The target was mouse protein N-lysine methyltransferase METTL21D: AAAVEPEVEDPLWSFVRVLEKRDGTVLRLQQYGSGGVGCVVWDAAIVLSKYLETPGFSGDGAHALSRRSVLELGSGTGAVGLMAATLGADVIVTDLEELQDLLKMNIDMNKHLVTGSVQAKVLKWGEDIEDLMSPDYILMADCIYYEESLEPLLKTLKDLSGSETCIICCYEQRTMGKNPEIEKKYFELLQLDFDFEEIPLDKHDEEYRSEDIHIVYIRKKKPKPPS

The starting binder was this nanobody, numbered sequentially along its chain: EVQLVESGGGLVQPGGSLRLSCAASGFSISGYTLSWVRQAPGKGLEWIGEITPGGRTYYNPSLKSLVTISRDNSKNTLYLQMNSLRAEDTATYYCTAIPSFPLTLFELPSYWGQGTTVTVSS

Predicted starting complex, target first:
Amino acid sequence: AAAVEPEVEDPLWSFVRVLEKRDGTVLRLQQYGSGGVGCVVWDAAIVLSKYLETPGFSGDGAHALSRRSVLELGSGTGAVGLMAATLGADVIVTDLEELQDLLKMNIDMNKHLVTGSVQAKVLKWGEDIEDLMSPDYILMADCIYYEESLEPLLKTLKDLSGSETCIICCYEQRTMGKNPEIEKKYFELLQLDFDFEEIPLDKHDEEYRSEDIHIVYIRKKKPKPPS
Amino acid sequence: EVQLVESGGGLVQPGGSLRLSCAASGFSISGYTLSWVRQAPGKGLEWIGEITPGGRTYYNPSLKSLVTISRDNSKNTLYLQMNSLRAEDTATYYCTAIPSFPLTLFELPSYWGQGTTVTVSS
């Protein structure tokens, strides 16, 4: 799950940081330094956001996300979902209740750049999902760092995904503590219900690539035919 | 005991250069993303840029050609080099440290310095 955030009480611990788009305009993202992991923009969110702008992803005509439905899990500040909305997608950014005010603020700050649509909703991983249709894309950046969240996350991915849903997962590979074990367990559990494929580094944005940050496409396995 | 302390501020003429330092004590900066922000008189906070533990930098596009952020983990210090200073760069400059890896729970503190004042005036 996204981090549970204490309330930010000191305005000096918050500021707006920017992410430059390829067209020279900027996304503006409020961050709260004292608000926990969900209140800052992580490297994986930046890498995924810039990947969405690459010509290889965007295609030759209308952007690949134009008029597509997108749901972002663990949105935090909303950086990735907002990027998708500026590229023409109809986006739902999701996180815990505690992040809703931050998400709505960041949506409002950037709505002049949105060409699709964007809204925020509460979604706690592992809980039953009401009134959400399977999206064309599910986006996730840096969602795999707590072992106790893995099975809830995978349940949510399974419940949200239709047969045509493409999940794009971006994560930073970290070597400290339990992270290597958590990453291994994640992919072991993922492969039970999903196929996945890593995107080569040379397809990432040239300025926003790192050997430690991975982008993986994930799709629900088709049911086996009856014998 | 835990502090970030900025230094190097002062009066500088337009066109000049200035290097600010931010020294950490009581904790190691090695696992932190470090940022510079500034606040001009009567204005809100403006993000200047940040540097990750691995040394990757991100800058406010309006300032990118004028500033360079660096870090020296062995000295537990963050730096901001500013060039071609103008009156509009007059501000209090703050450094911040925000945990940058997944072993950091929301209760691990982020830190702010007390600021150093830069005045650009002829």
């Amino acid at each position: 799950a996204a981090a549970v955030e204490p309330e930010v009480e000191d305005p000096l611990w918050s500021f707006v940081r920017v992410l430059e788009k390829r067209d020279g305009t900027v996304l503006r993202l409020q961050q709260y330094g004292s608000g926990g992991v969900g209140c800052v923009v992580w490297d994986a969110a930046i890498v995924l956001s810039k990947y969405l702008e690459t010509p290889g992803f965007s295609g030759d005509g209308a952007h690949a996300l134009s008029r597509r439905s997108v749901l972002e899990l663990g949105s935090g500040t909303g950086a990735v979902g907002l990027m998708a909305a500026t590229l023409g997608a109809d986006v739902i950014v999701t996180d815990l209740e505690e992040l809703q005010d931050l998400l709505k603020m960041n949506i409002d700050m950037n709505k002049h750049l949105v060409t699709g649509s964007v809204q925020a909703k509460v979604l706690k991983w592992g809980e039953d999902i009401e009134d959400l249709m399977s999206p064309d894309y599910i986006l996730m950046a840096d969602c795999i760092y707590y072992e106790e969240s893995l099975e809830p996350l995978l349940k949510t991915l399974k419940d949200l995904s239709g047969s045509e849903t493409c999940i794009i997962c971006c994560y930073e590979q970290r070597t400290m503590g339990k992270n290597p074990e958590i990453e291994k367990k994640y992919f072991e559990l993922l492969q039970l219900d999903f196929d996945f494929e890593e995107i080569p580094l040379d397809k990432h944005d040239e300025e926003y690539r790192s050997e430690d940050i991975h982008i993986v496409y994930i799709r629900k396995k088709k049911p086996k035919p009856p014998s | 005991e835990v502090q970030l302390v900025e230094s190097g501020g002062g009066l500088v003429q337009p066109g000049g250069s200035l290097r600010l330092s931010c020294a950490a004590s009581g904790f190691s900066i090695s696992g932190y993303t470090l940022s510079w922000v500034r606040q001009a008189p009567g204005k809100g906070l403006e993000w200047i840029g940040e540097i990750t533990p691995g040394g990757r930098t991100y800058y406010n596009p309006s300032l990118k050609s004028l500033v360079t952020i660096s870090r020296d983990n062995s000295k537990n210090t963050l730096y901001l080099q500013m060039n071609s200073l103008r009156a509009e760069d007059t501000a209090t400059y703050y450094c911040t440290a925000i945990p940058s890896f997944p072993l950091t729970l929301f209760e691990l503190p982020s830190y702010w310095g007390q600021g150093t004042t830069v005045t650009v005036s002829s």

All structures and binding effects described here came from computed models of the complex, with nothing measured.

## Round 1: Positions 100, 103 and 106

Three replacements in the binder's CDR3 loop, serine 100 to aspartate, leucine 103 to glutamate and phenylalanine 106 to tyrosine, were together predicted to strengthen binding. The old residues had only grazed the target. Asp100 now formed a salt bridge and a backbone hydrogen bond with target Arg174, despite the like charge of target Glu172 nearby. Tyr106 packed against target Tyr146, while Glu103 stayed peripheral. Either new pairing could have helped, and this variant became the parent sequence.

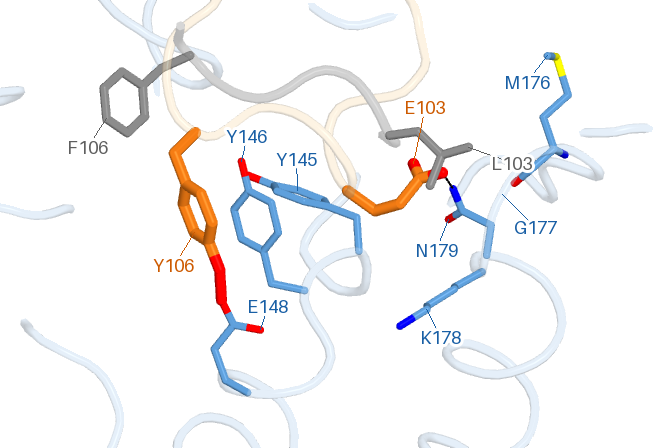
Leucine 103 to glutamate and phenylalanine 106 to tyrosine near target Tyr145, Tyr146 and Lys178, with old side chains gray, new ones orange and target residues blue. Dashes in these pictures mark polar contacts in a single prediction; the text goes by what most predictions agree on, which may be fewer bonds.

## Round 2: Positions 100, 106 and 108

For aspartate 100 to glutamate, tyrosine 106 to phenylalanine and leucine 108 to glutamine, the predicted effect was negative. The binder shifted, and positions 100 and 106 lost their links to target Arg174 and Tyr146. Leu108 had rested on target Gly36, Val37, Val40 and Trp42, a nonpolar patch that probably suited glutamine poorly, since it found no stable partner. The parent sequence was kept.

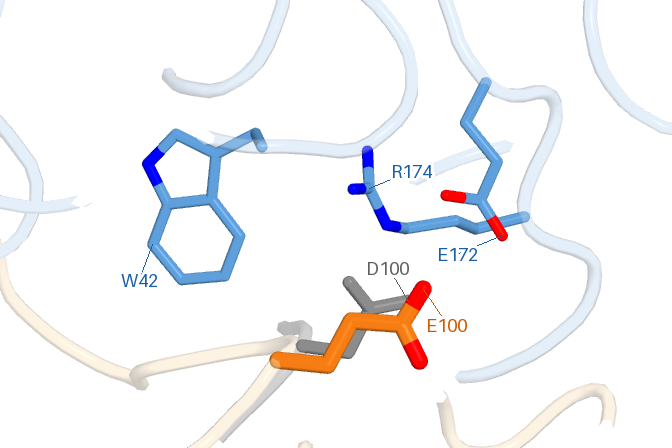
Aspartate 100 to glutamate, with target Trp42, Glu172 and Arg174.

## Round 3: Position 106

Changing tyrosine 106 to glycine left predicted binding about the same. Ring packing on target Tyr146 gave way to backbone hydrogen bonds with target Val37 and Tyr146, which may have compensated for the missing side chain. The parent sequence retained tyrosine.

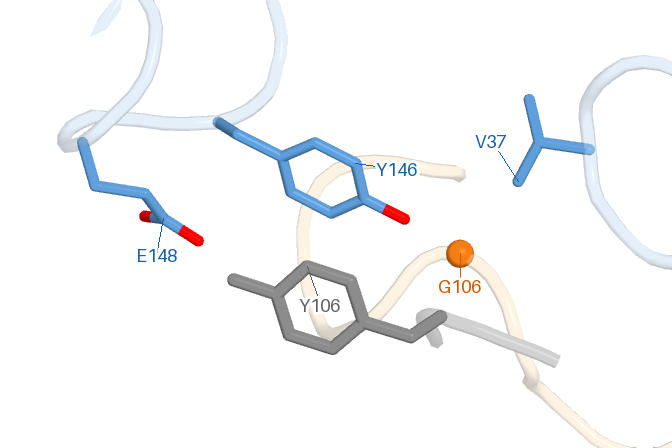
Tyrosine 106 to glycine, with target Val37, Tyr146 and Glu148.

## Round 4: Positions 52 and 105

Threonine 52 to arginine, paired with leucine 105 to serine, was predicted to boost binding. In CDR2, threonine had scarcely reached target Asp43. The longer, positive arginine packed against it, formed a salt bridge with it and hydrogen-bonded to the backbone of target Val41, although it also approached the positive target Arg17. Position 105 kept its backbone hydrogen bond to target Tyr146. Arginine seemed the likelier contributor but was not tested alone, and both replacements entered the parent sequence.

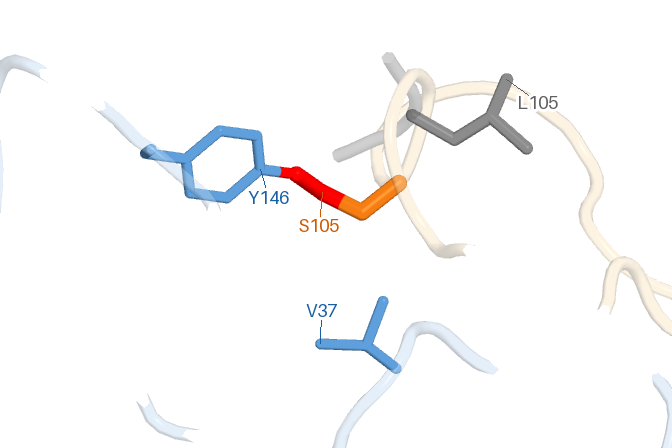
Leucine 105 to serine, beside target Val37 and Tyr146.

## Round 5: Positions 99, 104 and 107

Proline 99 to glutamate, threonine 104 to aspartate and glutamate 107 to arginine were predicted to diminish binding, and the set was dropped. Before and after, position 99 merely brushed target Trp42 and the others had no lasting contact, so local contacts did not explain the result. Elsewhere, binder Arg52 lost its hydrogen bond to target Val41, and binder Arg56 its salt bridge to target Asp43.

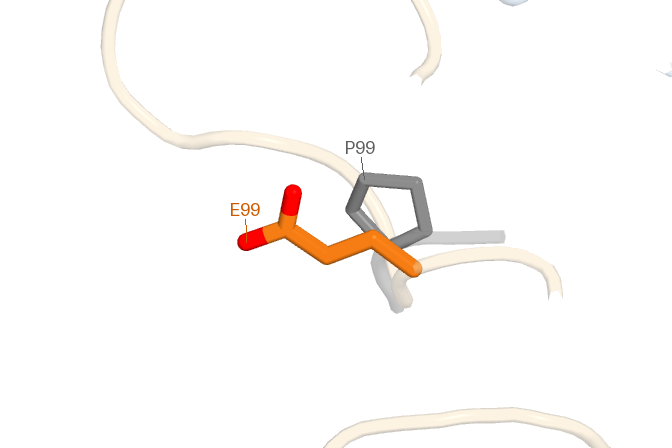
Proline 99 to glutamate, with no target residue close enough to draw.

## Round 6: Positions 50, 96 and 101

The predicted effect was neutral for glutamate 50 to tryptophan, threonine 96 to isoleucine and phenylalanine 101 to tyrosine. In a shifted pose, position 50 traded its salt bridge with target Arg17 for packing on target Arg17, Val40, Val41 and Trp42 and a hydrogen bond to Asp43. The ring at 101 moved from target Tyr145 and Arg174 onto Met176 and Gly177, while position 96 remained marginal. Gains and losses may have cancelled, and the parent sequence stood.

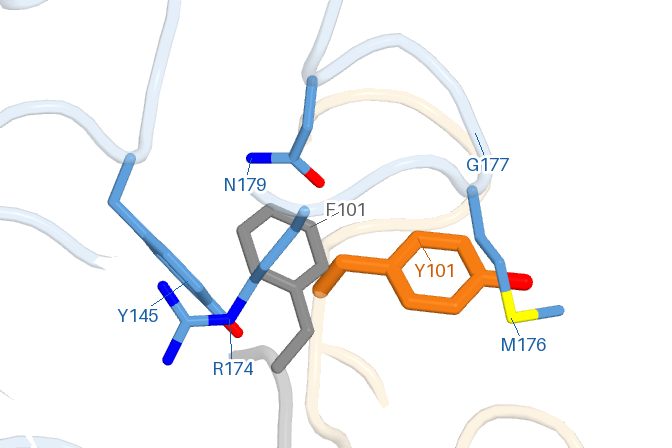
Phenylalanine 101 to tyrosine, with target Tyr145, Arg174, Met176 and Gly177.

## Round 7: Positions 100, 101 and 105

Together, aspartate 100 to serine, phenylalanine 101 to glycine and serine 105 to leucine were predicted to weaken binding. Serine could not keep the salt bridge to target Arg174, and glycine had no ring to lay against target Tyr145 and Arg174. The binder moved, and Leu105 settled on target Gly36, Val37 and Trp42, apparently too little compensation. None was carried forward.

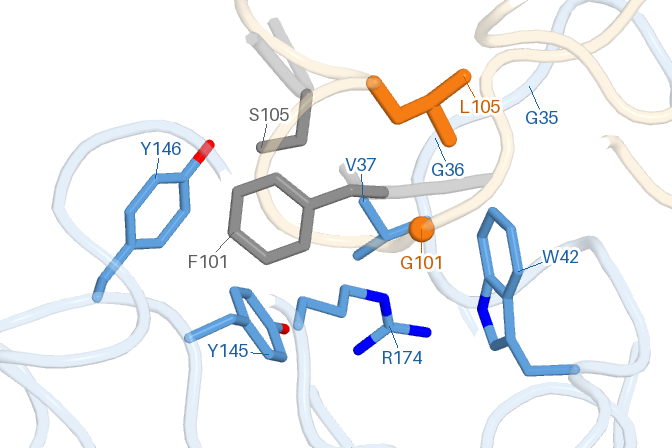
Serine 105 to leucine and phenylalanine 101 to glycine, near target Val37, Trp42, Tyr145 and Arg174.

## Round 8: Position 58

A single CDR2 replacement, tyrosine 58 to tryptophan, had a strongly negative predicted effect. Tyrosine had hydrogen-bonded to target Asp43 while packing on target Ile46 and Tyr208. Tryptophan still packed there, also reaching target Val47, but the hydrogen bond disappeared, as did the one from binder Arg52 to target Val41. This site seemed to prefer tyrosine's hydroxyl and smaller ring, which the parent sequence kept.

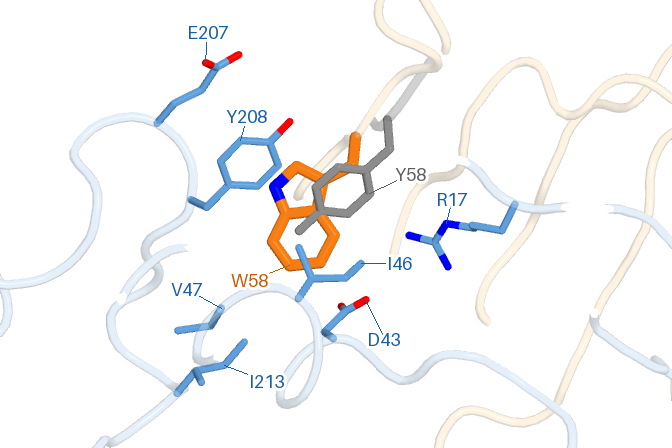
Tyrosine 58 to tryptophan, among target Asp43, Ile46, Val47 and Tyr208.

## Round 9: Positions 33, 107 and 109

With threonine 33 to isoleucine, glutamate 107 to arginine and proline 109 to threonine, the predicted effect was positive. None of the old residues had engaged the target consistently. Ile33, in CDR1, now packed on target Trp42, whereas Arg107 and Thr109 only skimmed target Gly35 and Gly33, respectively. Hydrophobic contact with the tryptophan was a plausible reason, though the replacements were not separated. All three joined the parent sequence.

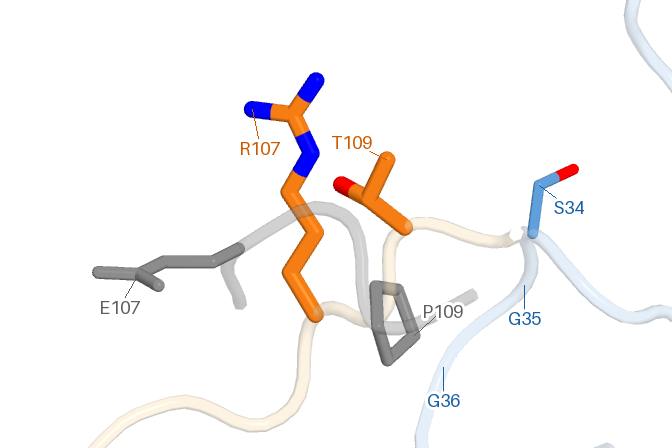
Proline 109 to threonine and glutamate 107 to arginine, beside target Ser34, Gly35 and Gly36.

## Round 10: Positions 50 and 56

Glutamate 50 to tyrosine and arginine 56 to isoleucine were predicted to weaken binding greatly. Glu50 had formed a salt bridge with target Arg17, and Arg56 had packed on target Tyr208 while hydrogen-bonding to the backbones of target Glu207 and Arg209. The variant could not be placed reliably on the target, so blaming the loss of those polar links remained an inference. It was set aside.

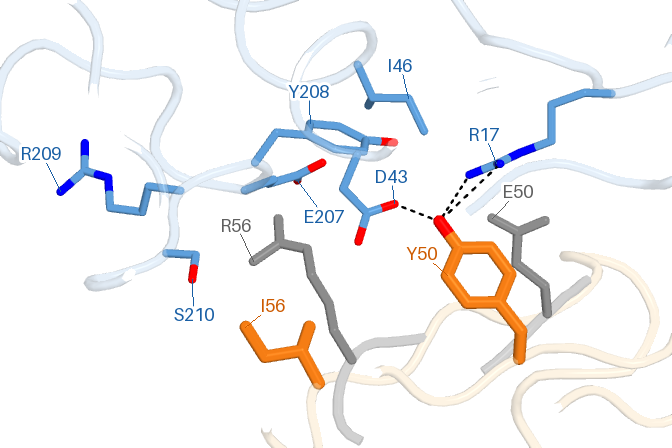
Arginine 56 to isoleucine and glutamate 50 to tyrosine, with target Arg17, Asp43 and Glu207 through Ser210.

## Round 11: Positions 52, 105 and 106

A large negative effect was predicted for arginine 52 to tyrosine, serine 105 to tyrosine and tyrosine 106 to leucine. Tyr52 preserved the hydrogen bond to target Val41 but, being uncharged, lost the salt bridge to target Asp43. Leu106 gave up packing on target Tyr146 and hydrogen bonds to target Val37 and Ser149, although both it and Tyr105 made backbone hydrogen bonds to that tyrosine. Since glycine had been tolerated at 106, the lost charge was a reasonable suspect. The parent sequence was unchanged.

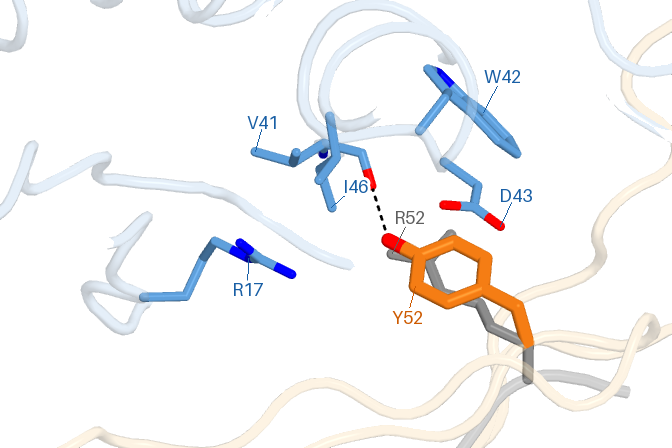
Arginine 52 to tyrosine, with target Arg17, Val41, Trp42 and Asp43.

## Round 12: Positions 33 and 56

Isoleucine 33 to proline with arginine 56 to glutamine was predicted to diminish binding sharply, and neither was kept. No trustworthy arrangement of the complex emerged. Proline may have distorted CDR1 where isoleucine had met target Trp42, and glutamine lacked the charge and reach that arginine had brought to target Glu207 through Arg209.

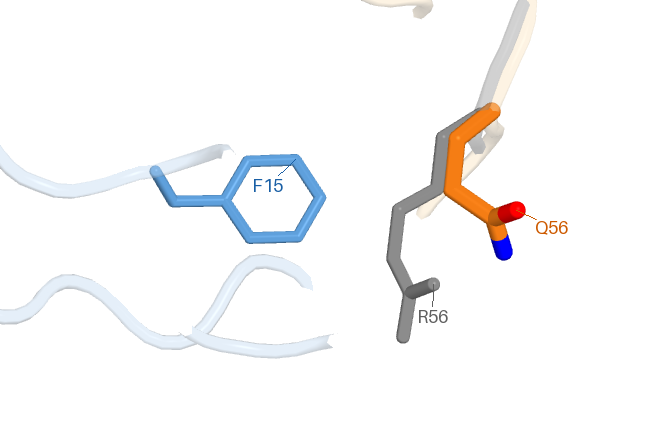
Arginine 56 to glutamine, with the old binder laid onto the new pose and target Phe15 drawn.

## Round 13: Position 99

On its own, proline 99 to glutamate was predicted to strengthen binding, giving a new parent sequence. Both residues only brushed target Trp42, but binder Phe101 and Pro102 gained backbone hydrogen bonds to target Tyr145, and binder Ser110 gained a hydrogen bond to target Ser34. Removing proline's constraint may have let CDR3 settle better, even though binder Asp100 lost its salt bridge to target Arg174. The same replacement had belonged to the unfavorable set in round 5, with different companions and an earlier parent sequence.

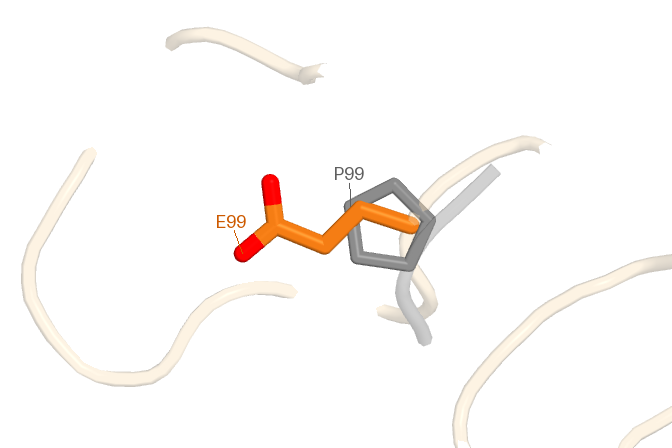
Proline 99 to glutamate, with no target residue near enough to appear.

## Round 14: Positions 52, 107 and 108

The combination of arginine 52 to serine, arginine 107 to glutamate and leucine 108 to isoleucine had a negative predicted effect. The short serine lost both the salt bridge to target Asp43 and the hydrogen bond to target Val41. Arg107 had by now acquired a hydrogen bond to the backbone of target Ser34, which glutamate did not keep. Ile108 preserved much of leucine's packing, so the arginine losses seemed the likelier cause. The parent sequence stayed.

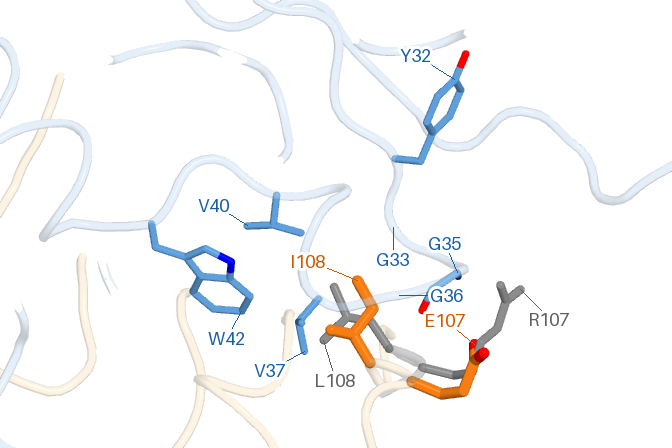
Leucine 108 to isoleucine and arginine 107 to glutamate, near target Gly35, Val37, Val40 and Trp42.

## Round 15: Positions 104, 106 and 107

Threonine 104 to aspartate, tyrosine 106 to glycine and arginine 107 to glutamate were predicted to diminish binding and were not adopted. Previously unengaged, position 104 gained a backbone hydrogen bond to target Tyr146. However, position 106 lost its contacts with target Val37, Tyr146 and Glu148, without the backbone bonds glycine had made in round 3. Position 107 also loosened from target Ser34 and Gly35, suggesting that changing these neighbors together unsettled the loop.

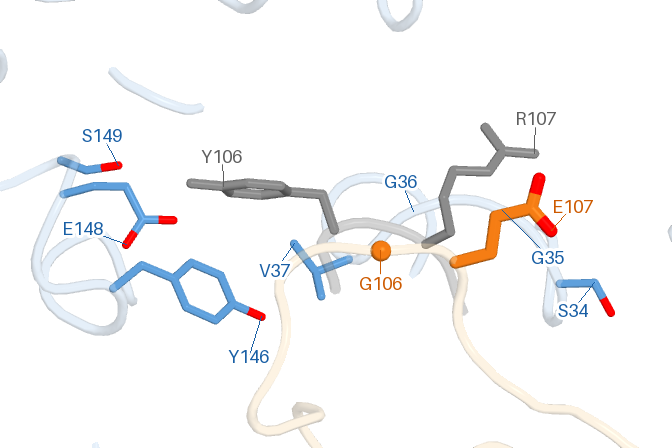
Tyrosine 106 to glycine and arginine 107 to glutamate, with target Ser34, Val37, Tyr146 and Glu148.

## The resulting design

The best design came from round 13 and was predicted to bind far more strongly than the start, with a confidently modelled interface: EVQLVESGGGLVQPGGSLRLSCAASGFSISGYILSWVRQAPGKGLEWIGEIRPGGRTYYNPSLKSLVTISRDNSKNTLYLQMNSLRAEDTATYYCTAIEDFPETSYRLTSYWGQGTTVTVSS

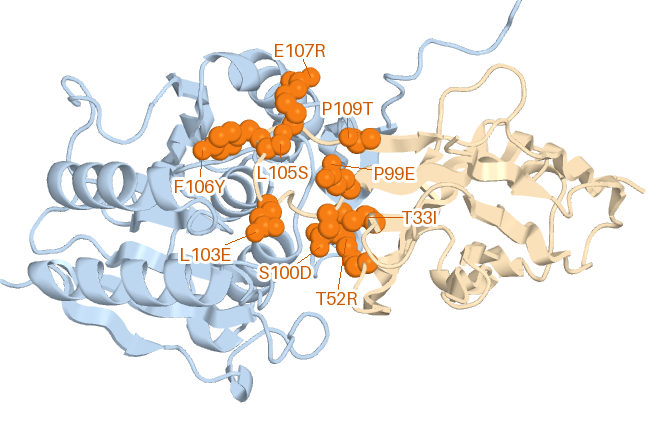
The whole final complex, with the target pale blue, the binder pale orange and side chains that differ from the start as orange spheres.

The predictions favored a polar CDR2: Glu50 opposite target Arg17, Arg52 and Arg56 around target Asp43, and Tyr58 combining a hydrogen bond to that aspartate with ring packing. Hydrophobic side chains carried much of the rest. Binder Ile33, Phe101 and Leu108 met target Trp42, while the binder's framework residues Val37, Trp47 and Trp112, never varied, covered target Phe15.

In CDR3, the models favored glutamate over proline at 99 and a backbone able to hydrogen-bond to target Gly35, Val37, Tyr145 and Tyr146, with aromatic Tyr106 and long, positive Arg107 alongside. They argued most directly against tryptophan at 58. From combined replacements only, they also discouraged removing the arginines at 52, 56 or 107, stripping the ring from 101, or placing aspartate at 104 or glutamine at 108.